# Editing a minibinder against a sigma factor 70 region 4 protein

The site on this alphaproteobacterial RNA polymerase sigma factor 70 region 4 type 2 domain-containing protein mixes nonpolar side chains with many arginines and lysines. A binder must cover the greasy parts of this largely helical surface while leaving the charges paired or exposed to water.

Target: MSSNLTILNKAFTAERNALSRLFQKVNRTMAADDLLQMLWLRIQRVGDNPPIHNGKAYLYRLASNLAVDQGRAEARMERLQAEARSILYGDESTPDVEQAFLAREELERVMAAAERLPEPTRTVFWLNRMKDVPLRDVAVMLGVSRTTVEKHIRRAITLLGDARNSHDCSRHG

Starting 72-residue minibinder: SDEELKKAQEELIEIVMEAQKYAELFGGKLTEEQLQKFKDQLEEAAKEAREKFPGDEDLENLIFFLENMLDN

Co-folded model of the target and the binder:
């Protein structure tokens, strides 16, 4: 009984071209076909409850949520790129075309490492570096000293720098 | 004309893109006051676009899409 999936698959087929045009208009960094593939994957994960009565409206809500998520991810990527450049090359780094290509691969490794930071280091890094919470306020929020917060920031920078130099994608044995 | 419709669509889109940029400054969420400001801007621009292009399906689909983006 995958009636919601049937409803959404029909809507997706009918609205594919309109959604492609909308994605092209609202997303500046990802191809519309990639966003359509991501939308299709999200459709496959929709449960059967509650029943969907208007497939087009539901589909457009799902597509708009995807577009918002990608815009947020793009903004986070830009911020992580700036932090990665500071870690790799210092604050005065100005990317050229060749460095921009290298920084993309390094950013992916740094982002993966950032997601794997152990707690509380991950929370401290996120609050201070991604949300611009001052160190003293992070210390108050977590109930620890400023020195402990600074230690976690230094630990995060070290772990992210180590991830830049690792070759995780070549693990086979 | 097609160029006038395209320009109206671009104006609607820019309101929501600006809202997304502001949301990232505040942890991915706008304050209620900021959100209402962008909703009011989108509503006014949508009203103007609908008056110029009544019944345009692509425009209505775009407005619905953008409204959902602000609600997220």
């Amino acid at each position: 009984m995958s009636s919601n999936l049937t409803i959404l698959n029909k809507a997706f087929t009918a609205e594919r071209n309109a959604l492609s045009r909308l994605f092209q208009k609202v997303n500046r960094t990802m191809a519309a076909d990639d966003l359509l593939q991501m939308l299709w994957l999200r459709i496959q994960r929709v449960g059967d409850n509650p029943p969907i009565h208007n497939g087009k409206a539901y589909l457009y809500r799902l597509a708009s949520n995807l577009a918002v998520d990608q815009g947020r991810a793009e903004a986070r990527m830009e911020r992580l790129q700036a932090e990665a450049r500071s870690i790799l090359y210092g604050d005065e780094s100005t990317p050229d075309v060749e460095q921009a290509f290298l920084a993309r691969e390094e950013l992916e490794r740094v982002m993966a490492a950032a997601e794997r930071l152990p707690e509380p280091t991950r929370t401290v890094f996120w609050l201070n570096r991604m949300k611009d919470v001052p160190l003293r306020d992070v210390a108050v929020m977590l109930g620890v000293s400023r020195t402990t917060v600074e230690k976690h920031i230094r630990r995060a920078i070290t772990l992210l720098g180590d991830a830049r130099n690792s070759h995780d994608c070549s693990r086979h044995g | 004309s097609d160029e006038e419709l395209k320009k109206a669509q671009e104006e609607l889109i820019e309101i929501v893109m600006e809202a997304q940029k502001y949301a990232e400054l505040f942890g991915g969420k706008l304050t209620e006051e900021q959100l209402q400001k962008f909703k009011d801007q989108l509503e006014e621009a949508a009203k103007e676009a609908r008056e110029k292009f009544p019944g345009d399906e692509d425009l209505e689909n775009l407005i619905f899409f953008l409204e959902n983006m602000l609600d997220n």

All structures and binding effects described here are computed, and only experiments could confirm them. Each design edits the baseline, the best sequence so far.

## Design 1: Met17→Phe/Glu24→Tyr/Phe65→Gln/Asn72→Thr

In binder helix 1, Met17 touches target Val26, and Glu24 meets target Arg72 and Ala75. Phe65 in helix 3 sits among target Leu22, Phe23, Val26, Ala63, Ser64 and Ala67, while terminal Asn72 hydrogen-bonds to target Asn65.

Computed binding goes down sharply, and no reliable complex emerges. A polar amide in Phe65's mostly nonpolar pocket is a likely cause, though the edits are not separated.

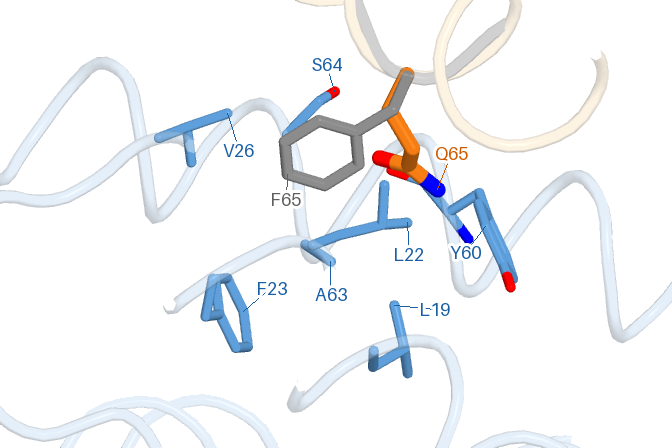
Phe65→Gln is overlaid on the baseline pose near target Leu22, Phe23 and Val26, with the old side chain gray, the new orange and target residues blue. These views use one predicted model apiece and draw its polar contacts as dashes; only those that persist from model to model count as bonds in the text.

## Design 2: Ile13→Lys/Gln20→Ile/Glu24→Ala/Met69→Phe

On binder helix 1, Ile13 rests against target Lys25 and Val26, Gln20 grazes target Ala67, Val68 and Gly71, and Glu24 meets target Arg72 and Ala75. Met69 in helix 3 covers target Ser64, Ala67 and Val68.

The predicted loss is large, leaving the binder's placement uncertain. Lysine may be repelled by target Lys25, and a rigid ring may not fit where flexible methionine does.

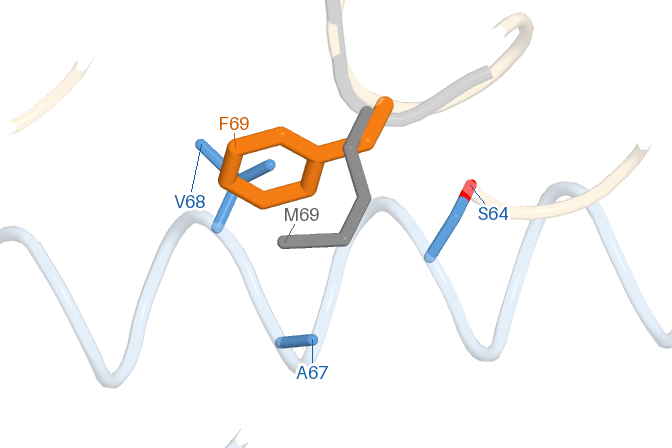
Met69→Phe is overlaid on the baseline pose beside target Ser64, Ala67 and Val68.

## Design 3: Glu57→Gly/Asp58→Ser

Binder Glu57 and Asp58, in helix 3, form salt bridges with target Lys56 and Arg21, respectively.

Computed binding goes down. Neither replacement holds a steady contact, so lost charge pairing is a plausible reason. Glycine may also loosen the helix.

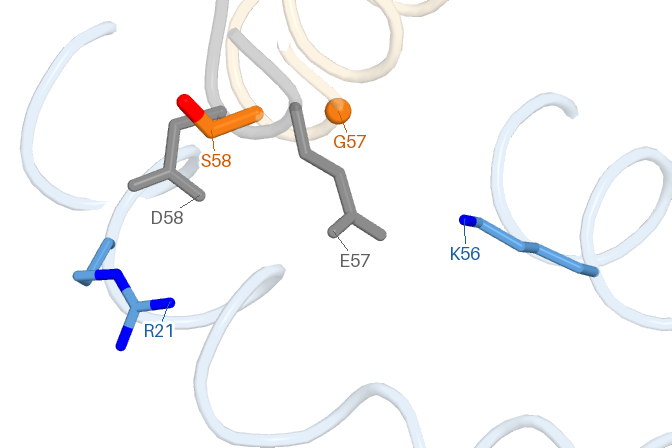
Glu57→Gly/Asp58→Ser appears with target Arg21 and Lys56.

## Design 4: Asp58→Leu/Leu62→Gly/Phe64→Pro/Asn68→Asp

Along binder helix 3, Asp58 pairs with target Arg21, Leu62 touches target Leu22, Phe64 lies against target Ala57 and Tyr60, and Asn68 meets target Arg61.

A large predicted loss follows, with no dependable placement. Glycine and proline probably destabilize this helix, besides removing nonpolar bulk, and leucine cannot form a salt bridge.

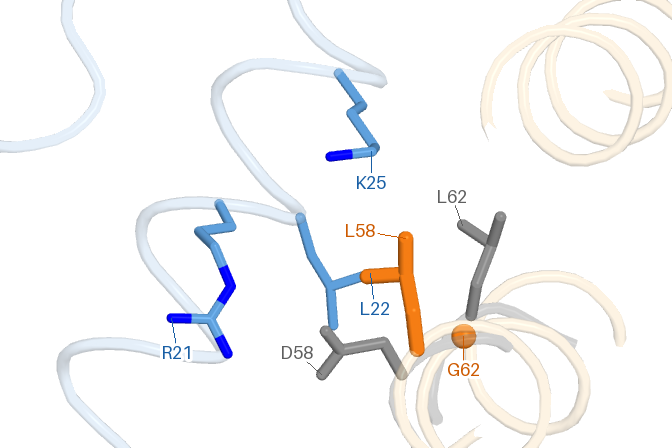
Asp58→Leu/Leu62→Gly is overlaid on the baseline pose near target Arg21, Leu22 and Lys25.

## Design 5: Gln9→Val/Met17→Arg/Phe64→Ala/Asn68→Phe

Binder Gln9, in helix 1, brushes target Lys25, and Met17 touches target Val26. In helix 3, Phe64 and Asn68 together cover target Ala57, Tyr60 and Arg61.

Computed binding falls steeply, and the complex is too uncertain for contacts to be assigned. Losing the Phe64 ring may contribute.

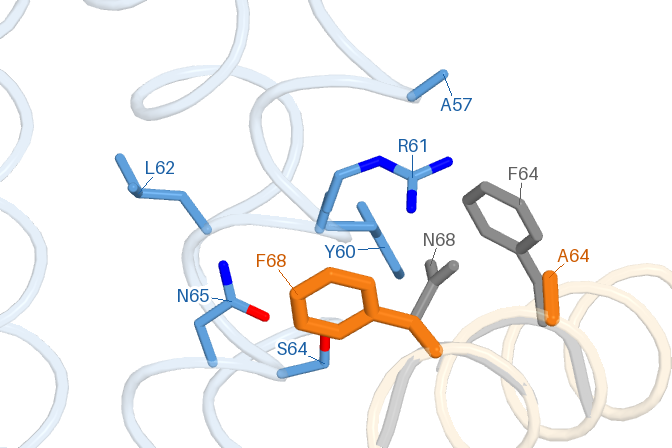
Phe64→Ala/Asn68→Phe is overlaid on the baseline pose near target Ala57, Tyr60 and Arg61.

## Design 6: Glu24→Val/Leu25→Glu

Binder Glu24 lies against target Arg72 and Ala75, while its helix 1 neighbor Leu25 has no lasting contact.

Computed binding goes up, and this design becomes the baseline. Val24 touches target Ala75, and Glu25 finds no steady partner. Valine may suit the alanine methyl group, while Glu25 preserves negative charge near a basic surface. Either edit could be responsible.

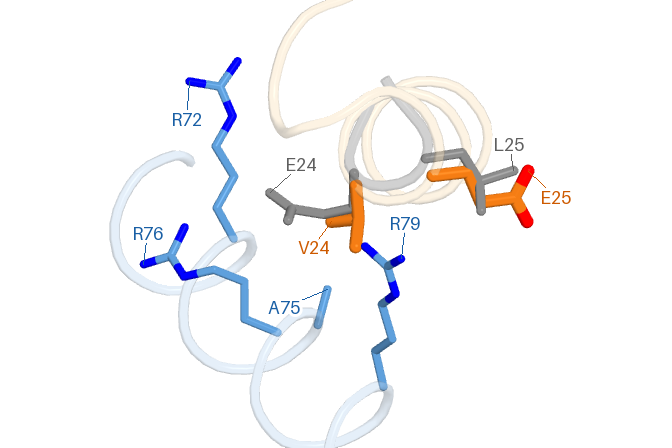
Glu24→Val/Leu25→Glu appears with target Arg72, Ala75, Arg76 and Arg79.

## Design 7: Met17→Arg/Lys29→Glu/Asn68→Ser/Asn72→Tyr

Binder Met17 touches target Val26, loop residue Lys29 has no steady partner, and Asn68 now only skims target Tyr60, Arg61 and Ser64. Binder Asn72 contacts target Asn65 and Val68, with a backbone hydrogen bond to target Arg72.

The result is a predicted gain, and all these edits carry forward. Tyr72 lies on target Asn65 and Val68 and hydrogen-bonds to target Asp69. Arg17 hydrogen-bonds to the backbone of target Lys25 but sits against like-charged target Arg28. Ser68 and Glu29 contribute little contact, while binder Glu57 and Asn61 lose their links to target Lys56. Tyrosine's ring and hydroxyl plausibly help, although their effect is not isolated.

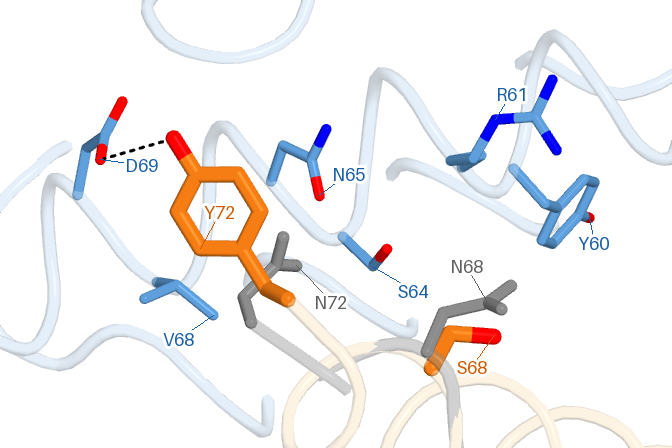
Asn68→Ser/Asn72→Tyr appears with target Ser64, Asn65, Val68 and Asp69.

## Design 8: Lys21→Glu/Phe65→His

Binder Lys21, in helix 1, lightly contacts target Ala75 and Glu78, while Phe65 fills the pocket around target Leu22, Val26 and Ala67.

Computed binding drops far below the baseline, and no placement is trustworthy. Together with design 1, this suggests that the pocket needs a nonpolar occupant, which the smaller, polar histidine ring cannot supply.

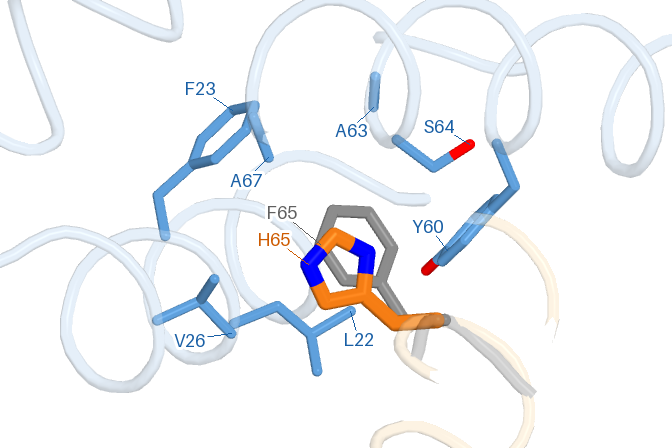
Phe65→His is overlaid on the baseline pose among target Leu22, Phe23, Val26 and Ala67.

## Design 9: Val24→Ala/Tyr72→Asn

Binder Val24 now contacts target Arg72, Ala75 and Arg76, and Tyr72 spans target Asn65, Val68 and Asp69.

The pair gives a predicted loss. Ala24 merely grazes target Arg79. Asn72 recovers its original contacts, and the binder's links to target Lys56 return, but the bond to target Asp69 is gone. The smaller side chains probably cover this region less well.

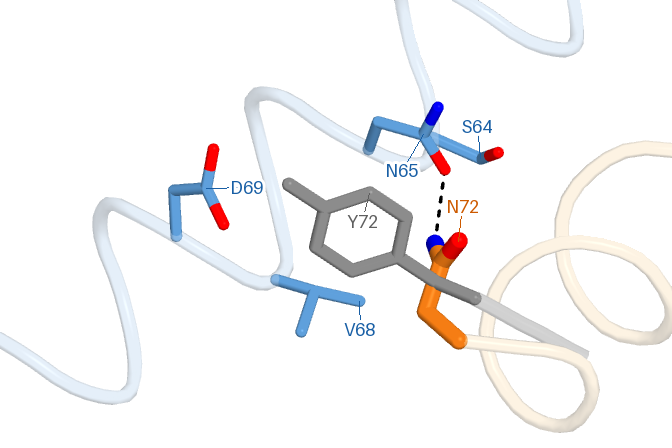
Tyr72→Asn appears with target Asn65, Val68 and Asp69.

## Design 10: Gln9→Lys/Val24→Ala/Ser68→Asn/Tyr72→Asn

The edits of design 9 recur with changes at binder Gln9 and Ser68, which lightly touch target Lys25 and Ser64, respectively.

Here the predicted loss is large. Lys9 has no stable contact and Asn72 only faint ones, although Asn68 hydrogen-bonds to target Ser64 and the Ala24 backbone to target Arg79. The deeper loss implicates Lys9, Asn68 or both, perhaps through repulsion near target Lys25.

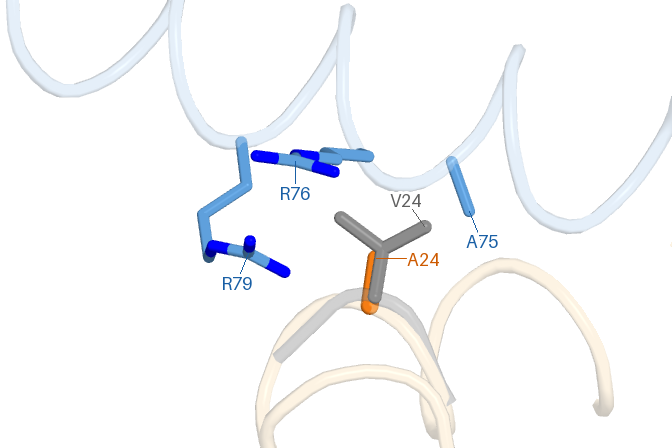
Val24→Ala appears near target Ala75, Arg76 and Arg79, with the old binder overlaid on the new pose.

## Design 11: Asn61→Trp/Tyr72→Leu

Binder Asn61, in helix 3, just reaches target Leu22, and Tyr72 hydrogen-bonds to target Asp69 while covering target Asn65 and Val68.

Computed binding goes down heavily, without a well-defined complex. Tryptophan may crowd the interface, and leucine lacks tyrosine's hydroxyl.

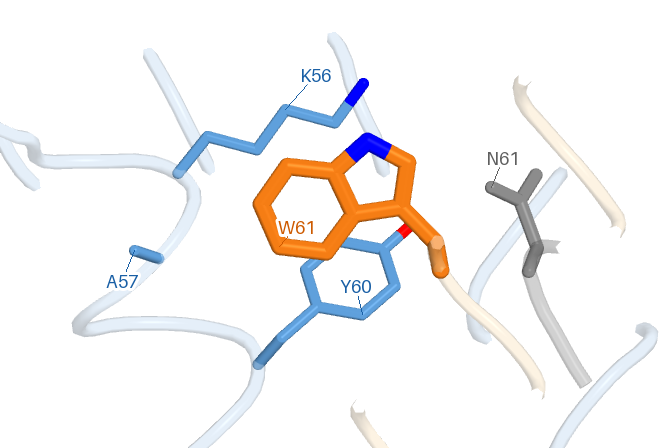
Asn61→Trp appears with target Lys56, Ala57 and Tyr60.

## Design 12: Val24→Ala/Glu25→Leu/Gln41→Ala/Ser68→Phe

Binder Val24 sits against target Arg72, Ala75 and Arg76. Glu25 brushes target Arg79, Ser68 brushes target Ser64, and Gln41 in helix 2 has no steady partner.

A predicted loss results. Phe68 gains contact with target Ala57, Tyr60 and Arg61, but Ala24 loses valine's packing, and binder Gly28 loses its backbone hydrogen bond to target Arg72. Loosening at the end of helix 1 may outweigh the added ring.

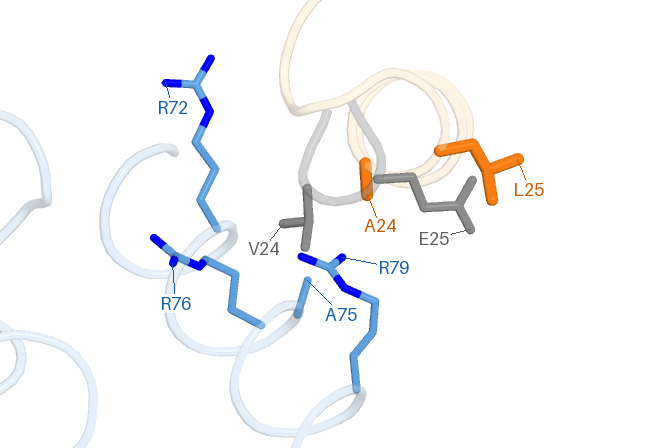
Val24→Ala/Glu25→Leu appears with target Arg72, Ala75, Arg76 and Arg79.

## Design 13: Arg17→Val/Lys21→Gln

Binder Arg17 contacts target Arg28 and the backbone of target Lys25, while Lys21 skims target Ala75 and Glu78.

Computed binding is essentially unchanged, and the baseline stays. Neither new residue contacts the target steadily. The old side chains may add little, or new contacts by binder Asn61 and Phe64 may compensate.

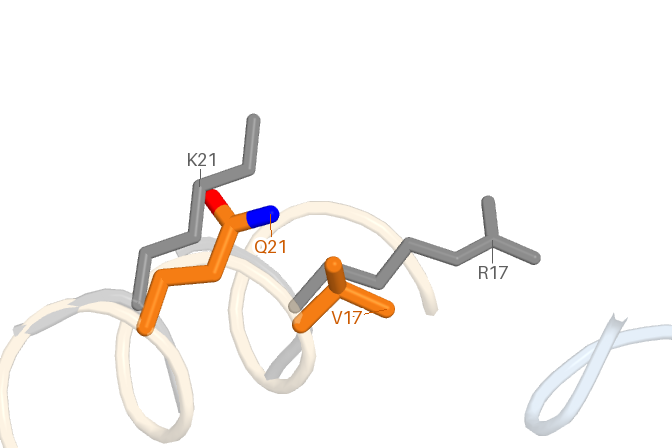
Arg17→Val/Lys21→Gln is shown with the old binder overlaid on the new pose and no target residue close enough to draw.

## Design 14: Glu44→Lys/Ala45→Val/Glu48→Lys/Glu67→Lys

Binder Glu44, Ala45 and Glu48 lie in helix 2, and Glu67 in helix 3. None has a lasting target contact.

Computed binding rises, making this the new baseline. The replacements also stay off the target, but Phe65 gains contact with target Tyr60, and Tyr72 with target Arg72. A subtle repositioning is possible, though the contacts do not explain why these edits help.

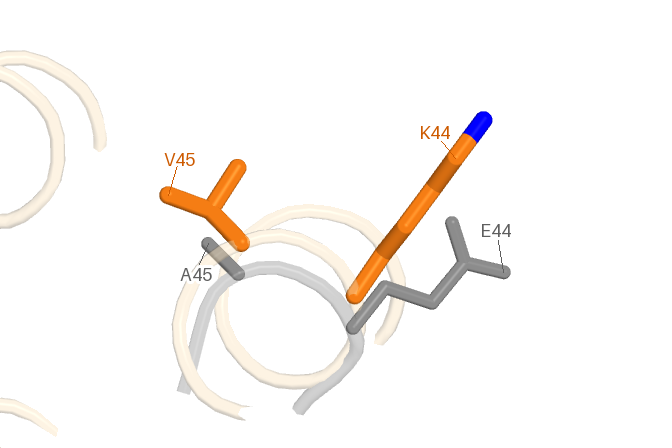
Glu44→Lys/Ala45→Val is shown with no target residue close enough to draw.

## Design 15: Gln9→Arg/Arg17→Leu/Leu62→Met/Asp71→Glu

Binder Gln9 rests on target Lys25, and Arg17 on target Arg28. In helix 3, Leu62 contacts target Leu22 and Lys25, and Asp71 grazes target Arg61.

Computed binding goes down. Glu71 forms a salt bridge with target Arg61 and Leu17 reaches target Val26, but Arg9 and Met62 do not hold target Lys25. Binder Ile13 and Gln20 also lose packing, so the scattered losses probably exceed the additions.

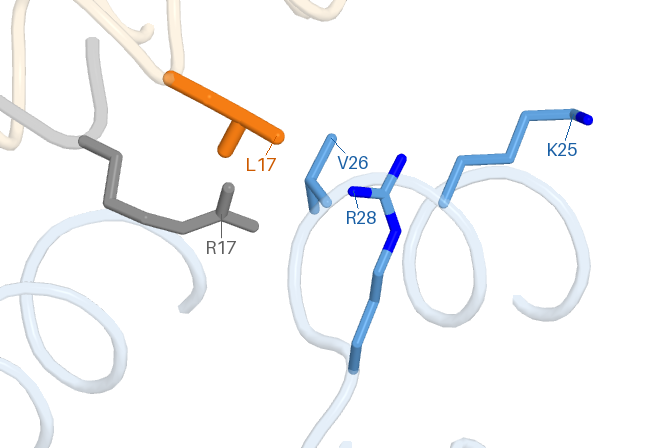
Arg17→Leu appears with target Lys25, Val26 and Arg28.

## What the predictions favor

Design 14 is the best overall, with a large predicted gain over the start and a confidently modelled interface. It combines the edits of designs 6, 7 and 14.

Final sequence: SDEELKKAQEELIEIVREAQKYAVEFGGELTEEQLQKFKDQLEKVAKKAREKFPGDEDLENLIFFLKSMLDY

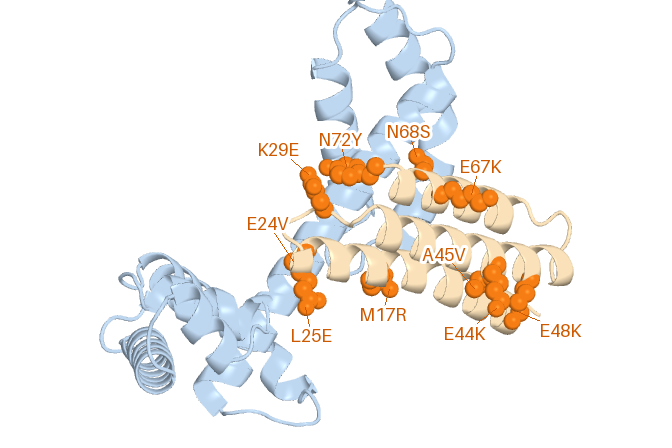
The final complex shows the target in pale blue and the binder in pale orange, with side chains that differ from the start as orange spheres.

The predictions favor a nonpolar center, with binder Phe65 between target Leu22, Val26 and Ala67, flanked by aliphatic or flexible nonpolar side chains at binder Ile13, Leu62 and Met69. Around it, they favor valine over alanine at binder position 24, Gln20 and the Gly28 backbone against target Arg72, an acidic residue at 58 facing target Arg21, and tyrosine at 72 reaching target Val68 and Asp69. Binder position 17 appears more tolerant.

They disfavor polar replacements for Phe65, glycine or proline within helix 3, and new contacts made at the expense of existing packing. Because every design combines edits, these preferences for individual positions remain inferences.